Side-chain edits in a minibinder against a bacterial thioesterase domain

The target, a bacterial thioesterase domain-containing protein: MPTIRVDEGYAEVVIAVRHDFLHAAGAVHGAVYFKALDDAAFFAVNSLVNDVFVLTVSFNIYLTRPISGGEMKATGQVVHRSQRLFIAQSRLLDSDGREIAWGSGTYMRSAIPLSPEVGYE

The starting binder, 92 residues long: SSLKLSSFKFNGYLLLNIEYPEGGPPMLINAIGNIDPNDPDYLEALDIIEKQLKELIEKAKKIPSLTEEDKKRVEEFIQRYIDEVKRKKKEQ

Backbone model:
């Protein structure tokens, strides 16, 4: 279960590496990197959008180091916004603060309404 | 060449993976969202997707460990998805 902190246009997501994140060779799957980076960017964008969920349109991710244990910290920062579109950058760090991935994504408003209690629990 | 190119769905996204299988991380991933074709911003979303796929090719070209043959394999792999996006734009 991740720990999430959100400020205006910024978010941090801290995730402990679990055994079920690892493939048979003992490293975290790339899809887990994507989820961490996308979650941080999503919460950063959604901090600026109070009425609907946002959708990831496309997200490019560059993985620079493997990880097999400890914690991952994803940070997301909105760097551009318009009426319907947002661009956020994100970074993924290991327990030592070393960058293990980074990326940028484009998000758009959806028709799916937020509820007061929707979010990570 | 041991370069692995794959695509699969994850949480409603289509993930494109470019990775070395031996002990290294996946180098590049592009995630494509599932955008409703009836969304009034659908064509703009397709333009964004195409742009980011082209950026992925340019980033792959800058990876020093890739041979020229591997760079061409990556370009051809990503180009198939660019072509699909172009086809979807023509259908609008």
């Amino acid at each position: 279960m991740p720990t999430i902190r959100v400020d205006e246009g910024y978010a941090e997501v801290v995730i402990a590496v679990r055994h079920d994140f690892l493939h048979a060779a003992g490293a975290v799957h790339g899809a887990v990197y994507f989820k961490a980076l996308d979650d941080a960017a999503f919460f950063a964008v959604n901090s600026l959008v109070n009425d609907v969920f946002v959708l990831t349109v496309s997200f490019n991710i560059y993985l620079t180091r493997p990880i097999s244990g400890g914690e991952m910290k994803a940070t997301g920062q909105v760097v551009h916004r318009s009426q319907r579109l947002f661009i956020a950058q994100s970074r993924l760090l290991d327990s030592d603060g070393r960058e293990i991935a980074w990326g940028s994504g484009t998000y758009m408003r959806s028709a799916i309404p937020l509820s007061p209690e929707v979010g990570y629990e | 060449s041991s370069l692995k190119l794959s695509s699969f769905k994850f949480n409603g996204y289509l993930l494109l993976n470019i990775e070395y299988p031996e002990g290294g991380p996946p180098m590049l991933i592009n995630a494509i969202g599932n955008i409703d074709p009836n969304d009034p911003d659908y064509l703009e979303a397709l333009d964004i997707i195409e742009k980011q796929l082209k950026e992925l090719i340019e980033k792959a070209k800058k990876i020093p460990s890739l041979t020229e043959e591997d760079k061409k394999r990556v370009e051809e792999f990503i180009q198939r998805y660019i072509d699909e996006v172009k086809r979807k734009k023509k259908e609008q």

The site centres on a target strand running from Leu55 to Leu63, with a helix carrying Gly30, Ala31, Phe34, Lys35 and Asp38 on one side and strands carrying Leu85, Thr106 and Met108 on the other. The binder's third strand pairs with the central strand through backbone hydrogen bonds. Its first two strands cover the target helix, and its own first helix lies across the target sheet.

All structures and binding effects here are computed, and would need confirming by experiment. Each candidate is compared with the reference, the best design so far, and edited positions always belong to the binder.

1. Changing phenylalanine 10 to leucine sends computed binding down. In the first strand, the ring rests against target Ala31, Phe34 and Lys35. With leucine the complex cannot be modelled reliably, so the new contacts are unknown, though a smaller side chain plausibly covers this patch less well.

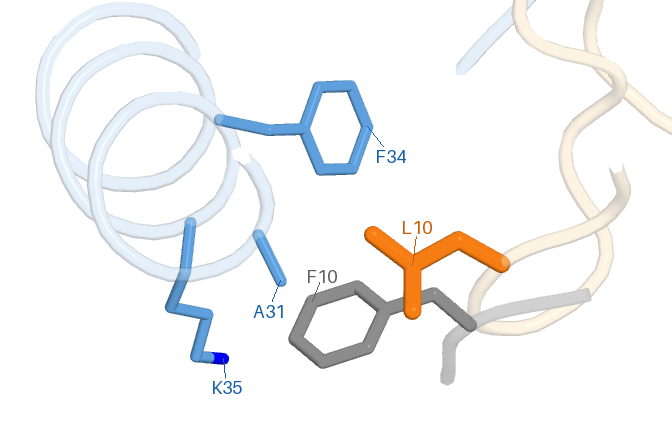
Phenylalanine 10 to leucine beside target Ala31, Phe34 and Lys35, with the old side chain gray, the new one orange and target residues blue. The close-ups each come from a single predicted structure, whose polar contacts are dashed; the text goes by what most predictions agree on, which may be fewer bonds.

2. With asparagine 30 changed to serine, computed binding stays about level, and the reference stands. This third-strand asparagine hydrogen bonds to target Ser58 and Asn60. The shorter serine keeps only the Asn60 bond, which appears to be enough here.

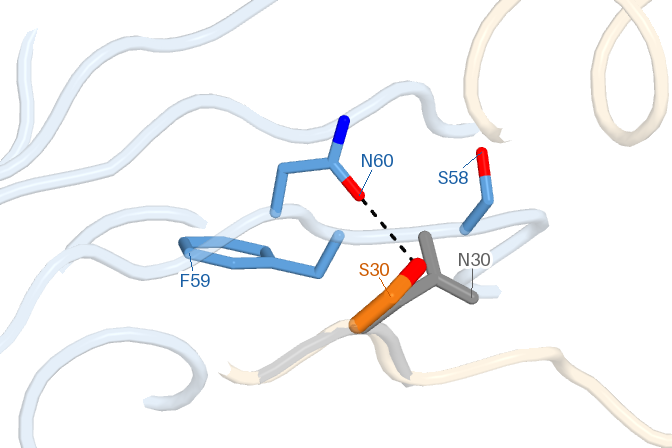
Asparagine 30 to serine, with target Ser58, Phe59 and Asn60.

3. Tyrosine 13 to serine leaves computed binding essentially unchanged and is not kept. The second strand gives up the ring's contacts with target Phe34 and Thr56, and binder Gln52 loses a hydrogen bond to the backbone of target Phe59. The contacts don't explain why this costs so little.

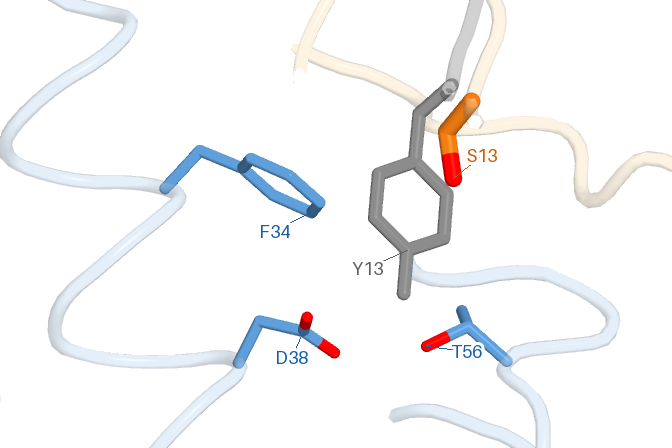
Tyrosine 13 to serine, with target Phe34, Asp38 and Thr56.

4. Computed binding goes up when glutamine 52 becomes histidine, making this the new reference. From the first helix, histidine keeps the hydrogen bonds to target Ser58 and Asn60, drops the one to Phe59 and adds contact with Gly105. A flat, polar ring probably suits the shallow space over a glycine while still satisfying its polar neighbours.

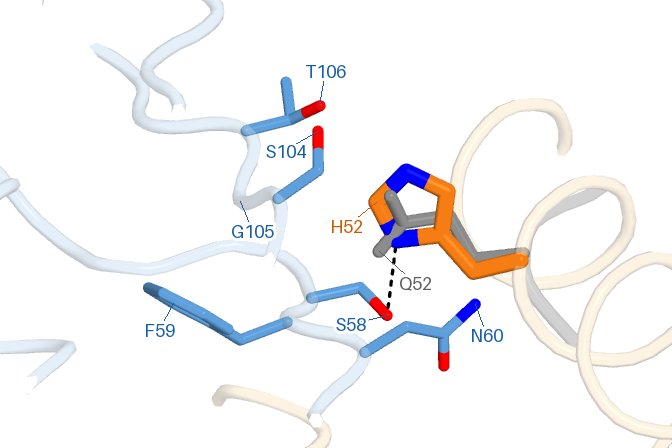
Glutamine 52 to histidine, with target Ser58, Asn60 and Gly105.

5. Next comes histidine 52 to threonine, and computed binding goes down. Threonine still touches target Ser58 and Asn60 but loses the Ser58 hydrogen bond and the Gly105 contact, suggesting it is too short. Binder Tyr13 also loses a hydrogen bond to target Asp38.

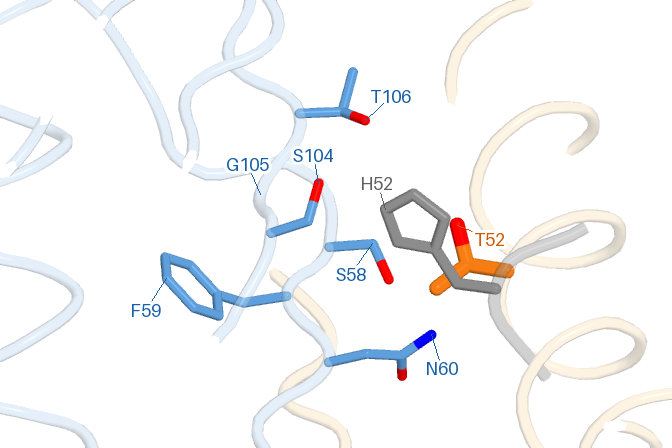
Histidine 52 to threonine, with target Ser58, Asn60 and Gly105.

6. This candidate combines tyrosine 13 to glutamate, aspartate 41 to asparagine and leucine 56 to isoleucine. Computed binding falls sharply, and no dependable binding arrangement emerges. Asparagine cannot keep the salt bridge from this binder loop to target Arg84, glutamate could repel target Asp38, and isoleucine reshapes a helix position grazing target Asn60 and Tyr62. Any of them could be responsible.

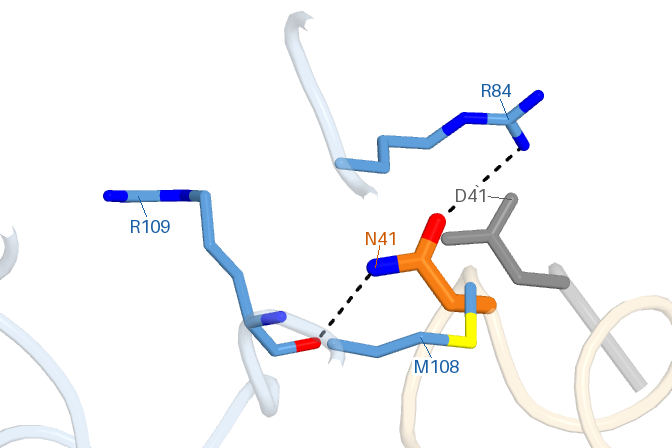
Aspartate 41 to asparagine, with target Arg84, Met108 and Arg109.

7. Together, asparagine 17 to isoleucine and leucine 28 to methionine take computed binding up, and both enter the reference. Second-strand position 17 has no consistent target contact either way, and third-strand position 28 lies against target Tyr62 with either side chain. Binder Leu56 now settles against Tyr62, while binder Ile29 loses its packing with target Ile61. The gain may be indirect, and neither edit can be credited alone.

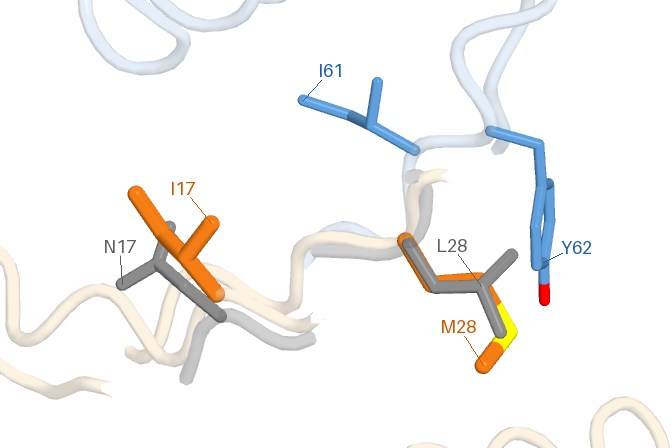
Leucine 28 to methionine and asparagine 17 to isoleucine, with target Ile61 and Tyr62.

8. For lysine 59 to leucine, computed binding goes down. Both side chains reach from the helix to target Tyr62, but binder His52 loses a hydrogen bond to the backbone of target Ser58. Lysine's long, charge-tipped chain may suit the aromatic ring better, or the helix may shift a little.

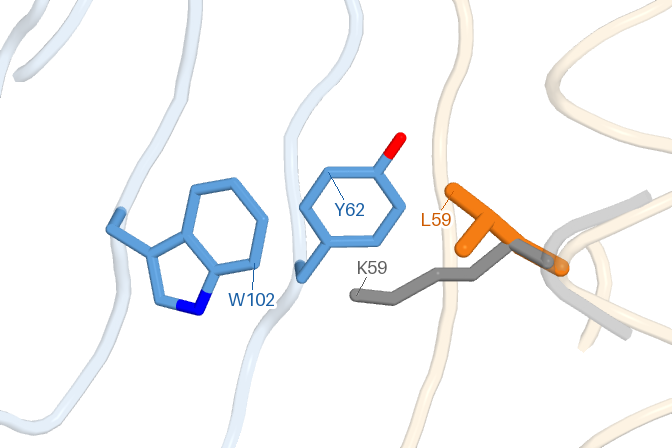
Lysine 59 to leucine, with target Tyr62 and Trp102.

9. Asparagine 30 to threonine lowers computed binding. Like serine, threonine bonds to target Asn60 but not Ser58, so that loss alone is an unlikely cause. Here His52 also loses its bond to the Ser58 backbone. The extra methyl group may crowd this polar cluster, although serine was tried on an earlier reference.

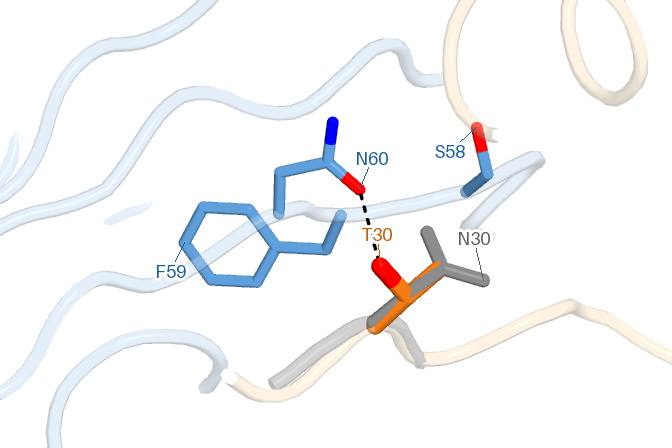
Asparagine 30 to threonine, with target Ser58, Phe59 and Asn60.

10. When glutamate 55 becomes leucine, computed binding goes down. Either residue only brushes target Asn60 from the helix, so leucine gains no useful hydrophobic contact. The bond from His52 to the Ser58 backbone disappears, hinting at an indirect effect.

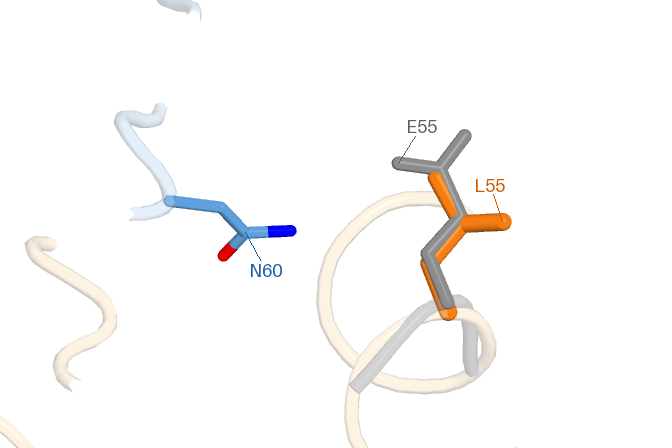
Glutamate 55 to leucine, with target Asn60.

11. Swapping isoleucine 48 to leucine brings a large drop in computed binding. Isoleucine fits between the binder helix and target Val57, Leu85 and Thr106, whereas leucine leaves Val57 and only skims the other two. Binder Asn30 and His52 each lose a hydrogen bond to target Ser58. The two side chains are the same size, so shape is the likely issue.

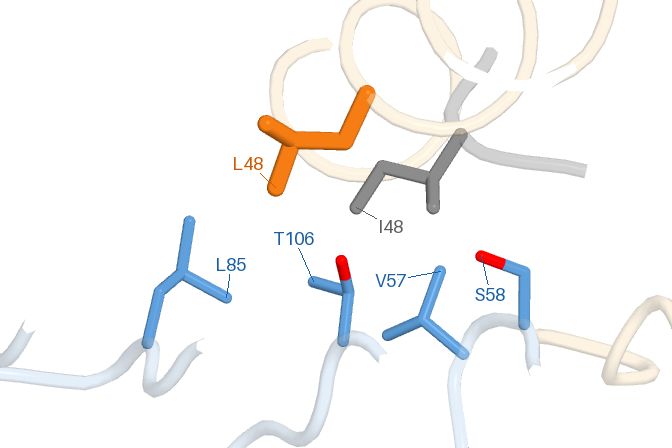
Isoleucine 48 to leucine, with target Val57, Leu85 and Thr106.

12. With leucine 56 changed to serine, computed binding goes down steeply. Leucine lies against target Asn60 and Tyr62, which serine hardly reaches. Binder Asn30 loses both its hydrogen bonds, and binder Met27 no longer pairs with target Leu63. The leucine's bulk seems to brace the neighbouring strand as well.

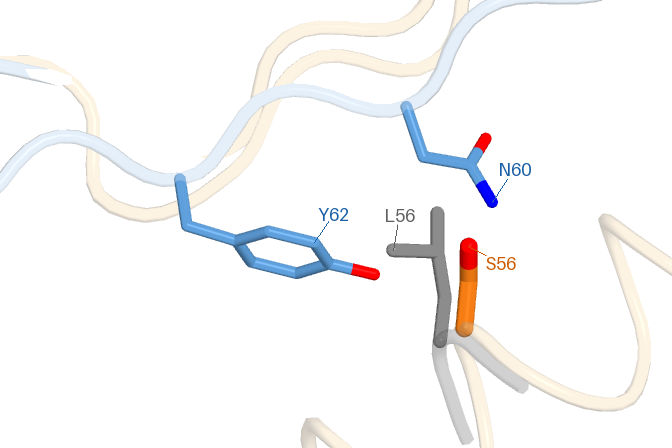
Leucine 56 to serine, with target Asn60 and Tyr62.

13. Isoleucine 48 to valine moves computed binding up and is carried forward. Valine keeps target Val57 and Thr106 but gives up Leu85, and binder Asp39 gains contact with target Met108. Unlike leucine, valine shares isoleucine's branch next to the backbone, and being smaller it may let the helix sit more comfortably.

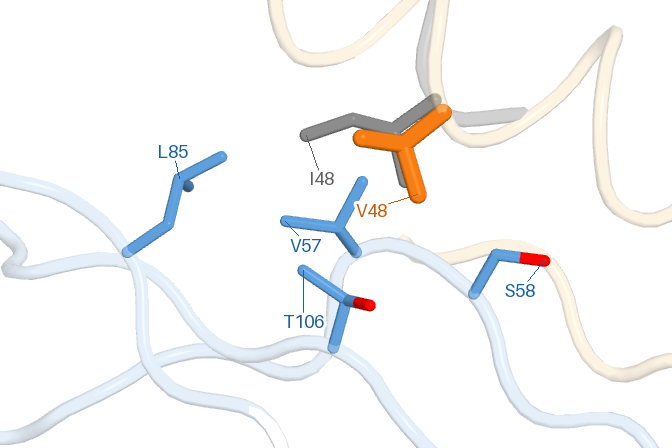
Isoleucine 48 to valine, with target Val57, Leu85 and Thr106.

14. Changing proline 26 to histidine sends computed binding far down. In the current reference this loop proline makes no lasting target contact. Histidine reaches target Tyr62, but binder Leu15 comes off target Ala31 and Phe34, and Asn30 loses its bond to Ser58. Proline's rigidity probably helps position the third strand.

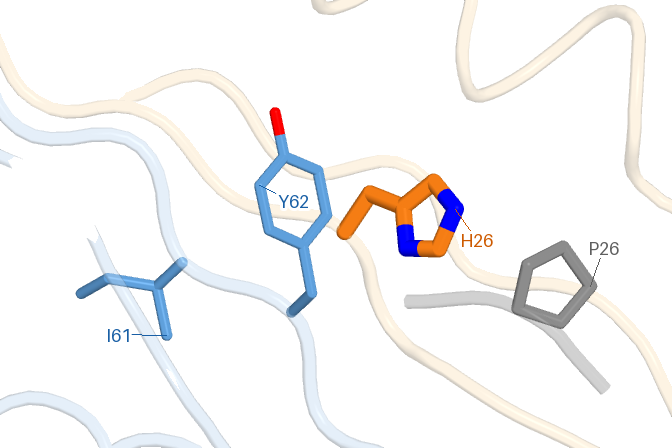
Proline 26 to histidine, with the old binder laid onto the new pose beside target Ile61 and Tyr62.

15. Computed binding drops heavily with alanine 31 to arginine. The binder's alanine tucks against target Phe34 while its backbone pairs with target Phe59. Arginine yields no trustworthy model of the complex, most likely because a long, charged side chain has no room in the middle of the paired strand.

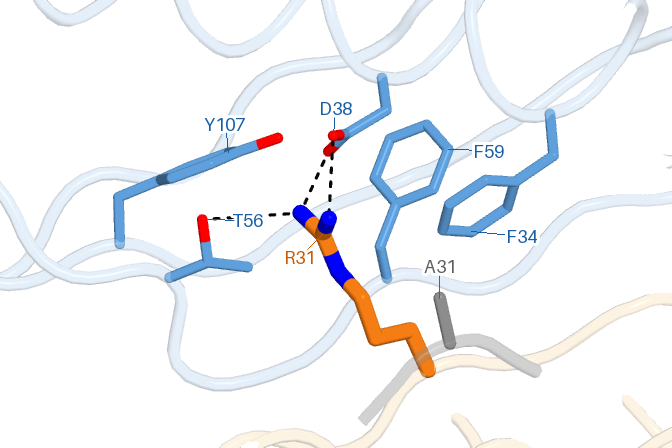
Alanine 31 to arginine, with target Phe34, Asp38 and Phe59.

16. The edit is isoleucine 29 to tryptophan, and computed binding goes down a long way. Tryptophan keeps the backbone pairing with target Ile61 and the contacts with Gly30 and Leu63, and adds packing with target Ala31, Phe34 and Ile61. However, binder Leu15 loses target Ala31, and binder Ile35 and Asp39 lose target Met108. The big ring appears to win its contacts by displacing the rest of the binder.

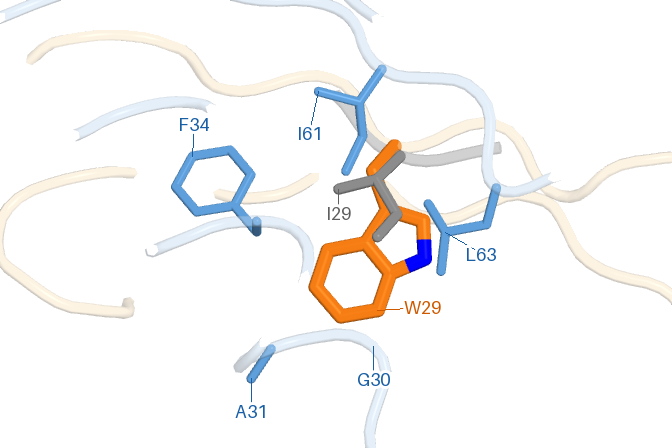
Isoleucine 29 to tryptophan, with target Gly30, Ala31, Phe34, Ile61 and Leu63.

17. Tyrosine 13 to phenylalanine, methionine 28 to leucine and isoleucine 32 to methionine arrive together. Computed binding goes up, and all three join the reference. Phenylalanine still covers target Phe34 and Thr56, without the hydroxyl's bonds to Asp38 and Thr56. Leu28 stays on target Tyr62, and third-strand position 32 only grazes target Val57 before and after. Binder Pro25 gains target Thr64 and Arg65, and Ile29 trades target Leu63 for Ile61. The fit may improve overall, but the edits cannot be separated.

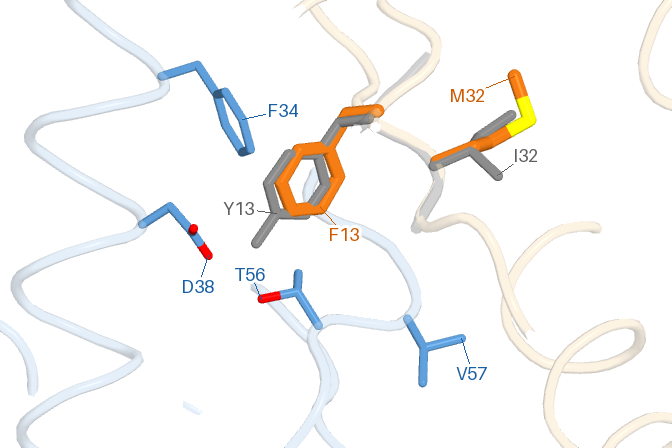
Tyrosine 13 to phenylalanine and isoleucine 32 to methionine, with target Phe34, Asp38, Thr56 and Val57.

18. Glutamate 22 to leucine makes no real difference to computed binding, so glutamate stays. Either side chain has only marginal contact with target Ala25, as expected for a loop at the rim of the site.

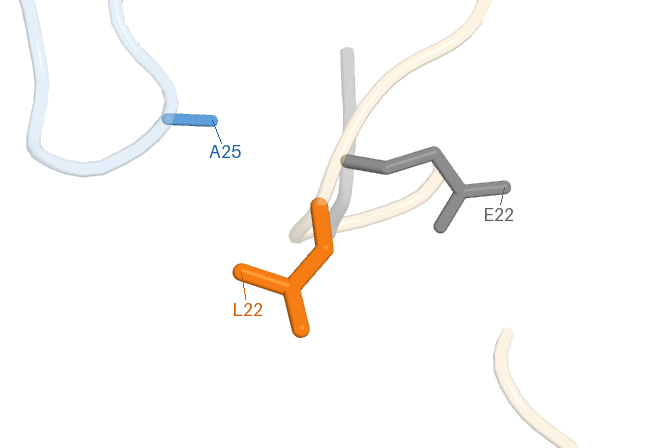
Glutamate 22 to leucine, with target Ala25.

The best design is candidate 17, whose computed binding is far above that of the start. It carries Phe13, Ile17, Met32, Val48 and His52, with position 28 back at leucine.

Its sequence: SSLKLSSFKFNGFLLLIIEYPEGGPPMLINAMGNIDPNDPDYLEALDVIEKHLKELIEKAKKIPSLTEEDKKRVEEFIQRYIDEVKRKKKEQ

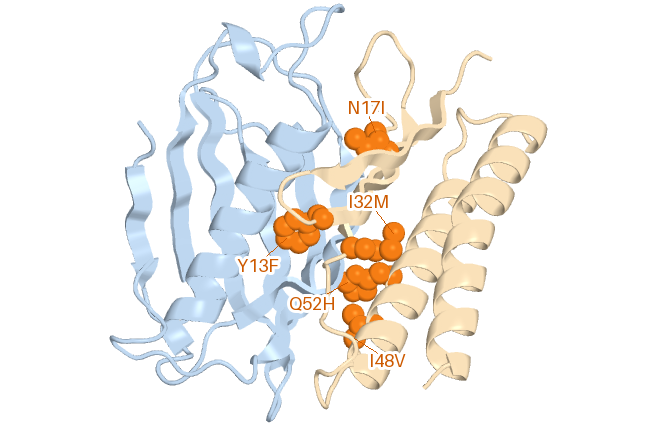
The final complex, with the target pale blue, the binder pale orange and side chains that differ from the start as orange spheres.

The predictions favor a binder that pairs with the target's Val57 to Leu63 strand through positions 27, 29, 31 and 33. They prefer a small residue at 31, a moderate hydrophobic one at 29, asparagine or serine at 30, and proline at 26 leading into the strand. Over target Ala31 and Phe34, the favored design keeps Phe10 and Leu15, while position 13 seems more forgiving. It also retains the salt bridge from Asp41 to target Arg84, though that was never tested alone.

Along the binder helix, the predictions favor valine at 48 against target Val57 and Thr106, histidine at 52 among target Ser58, Asn60 and Gly105, and Leu56 and Lys59 against target Tyr62. They argue against large side chains at 29 and 31, threonine at 30, leucine at 48, 55 or 59, and short side chains at 52 and 56.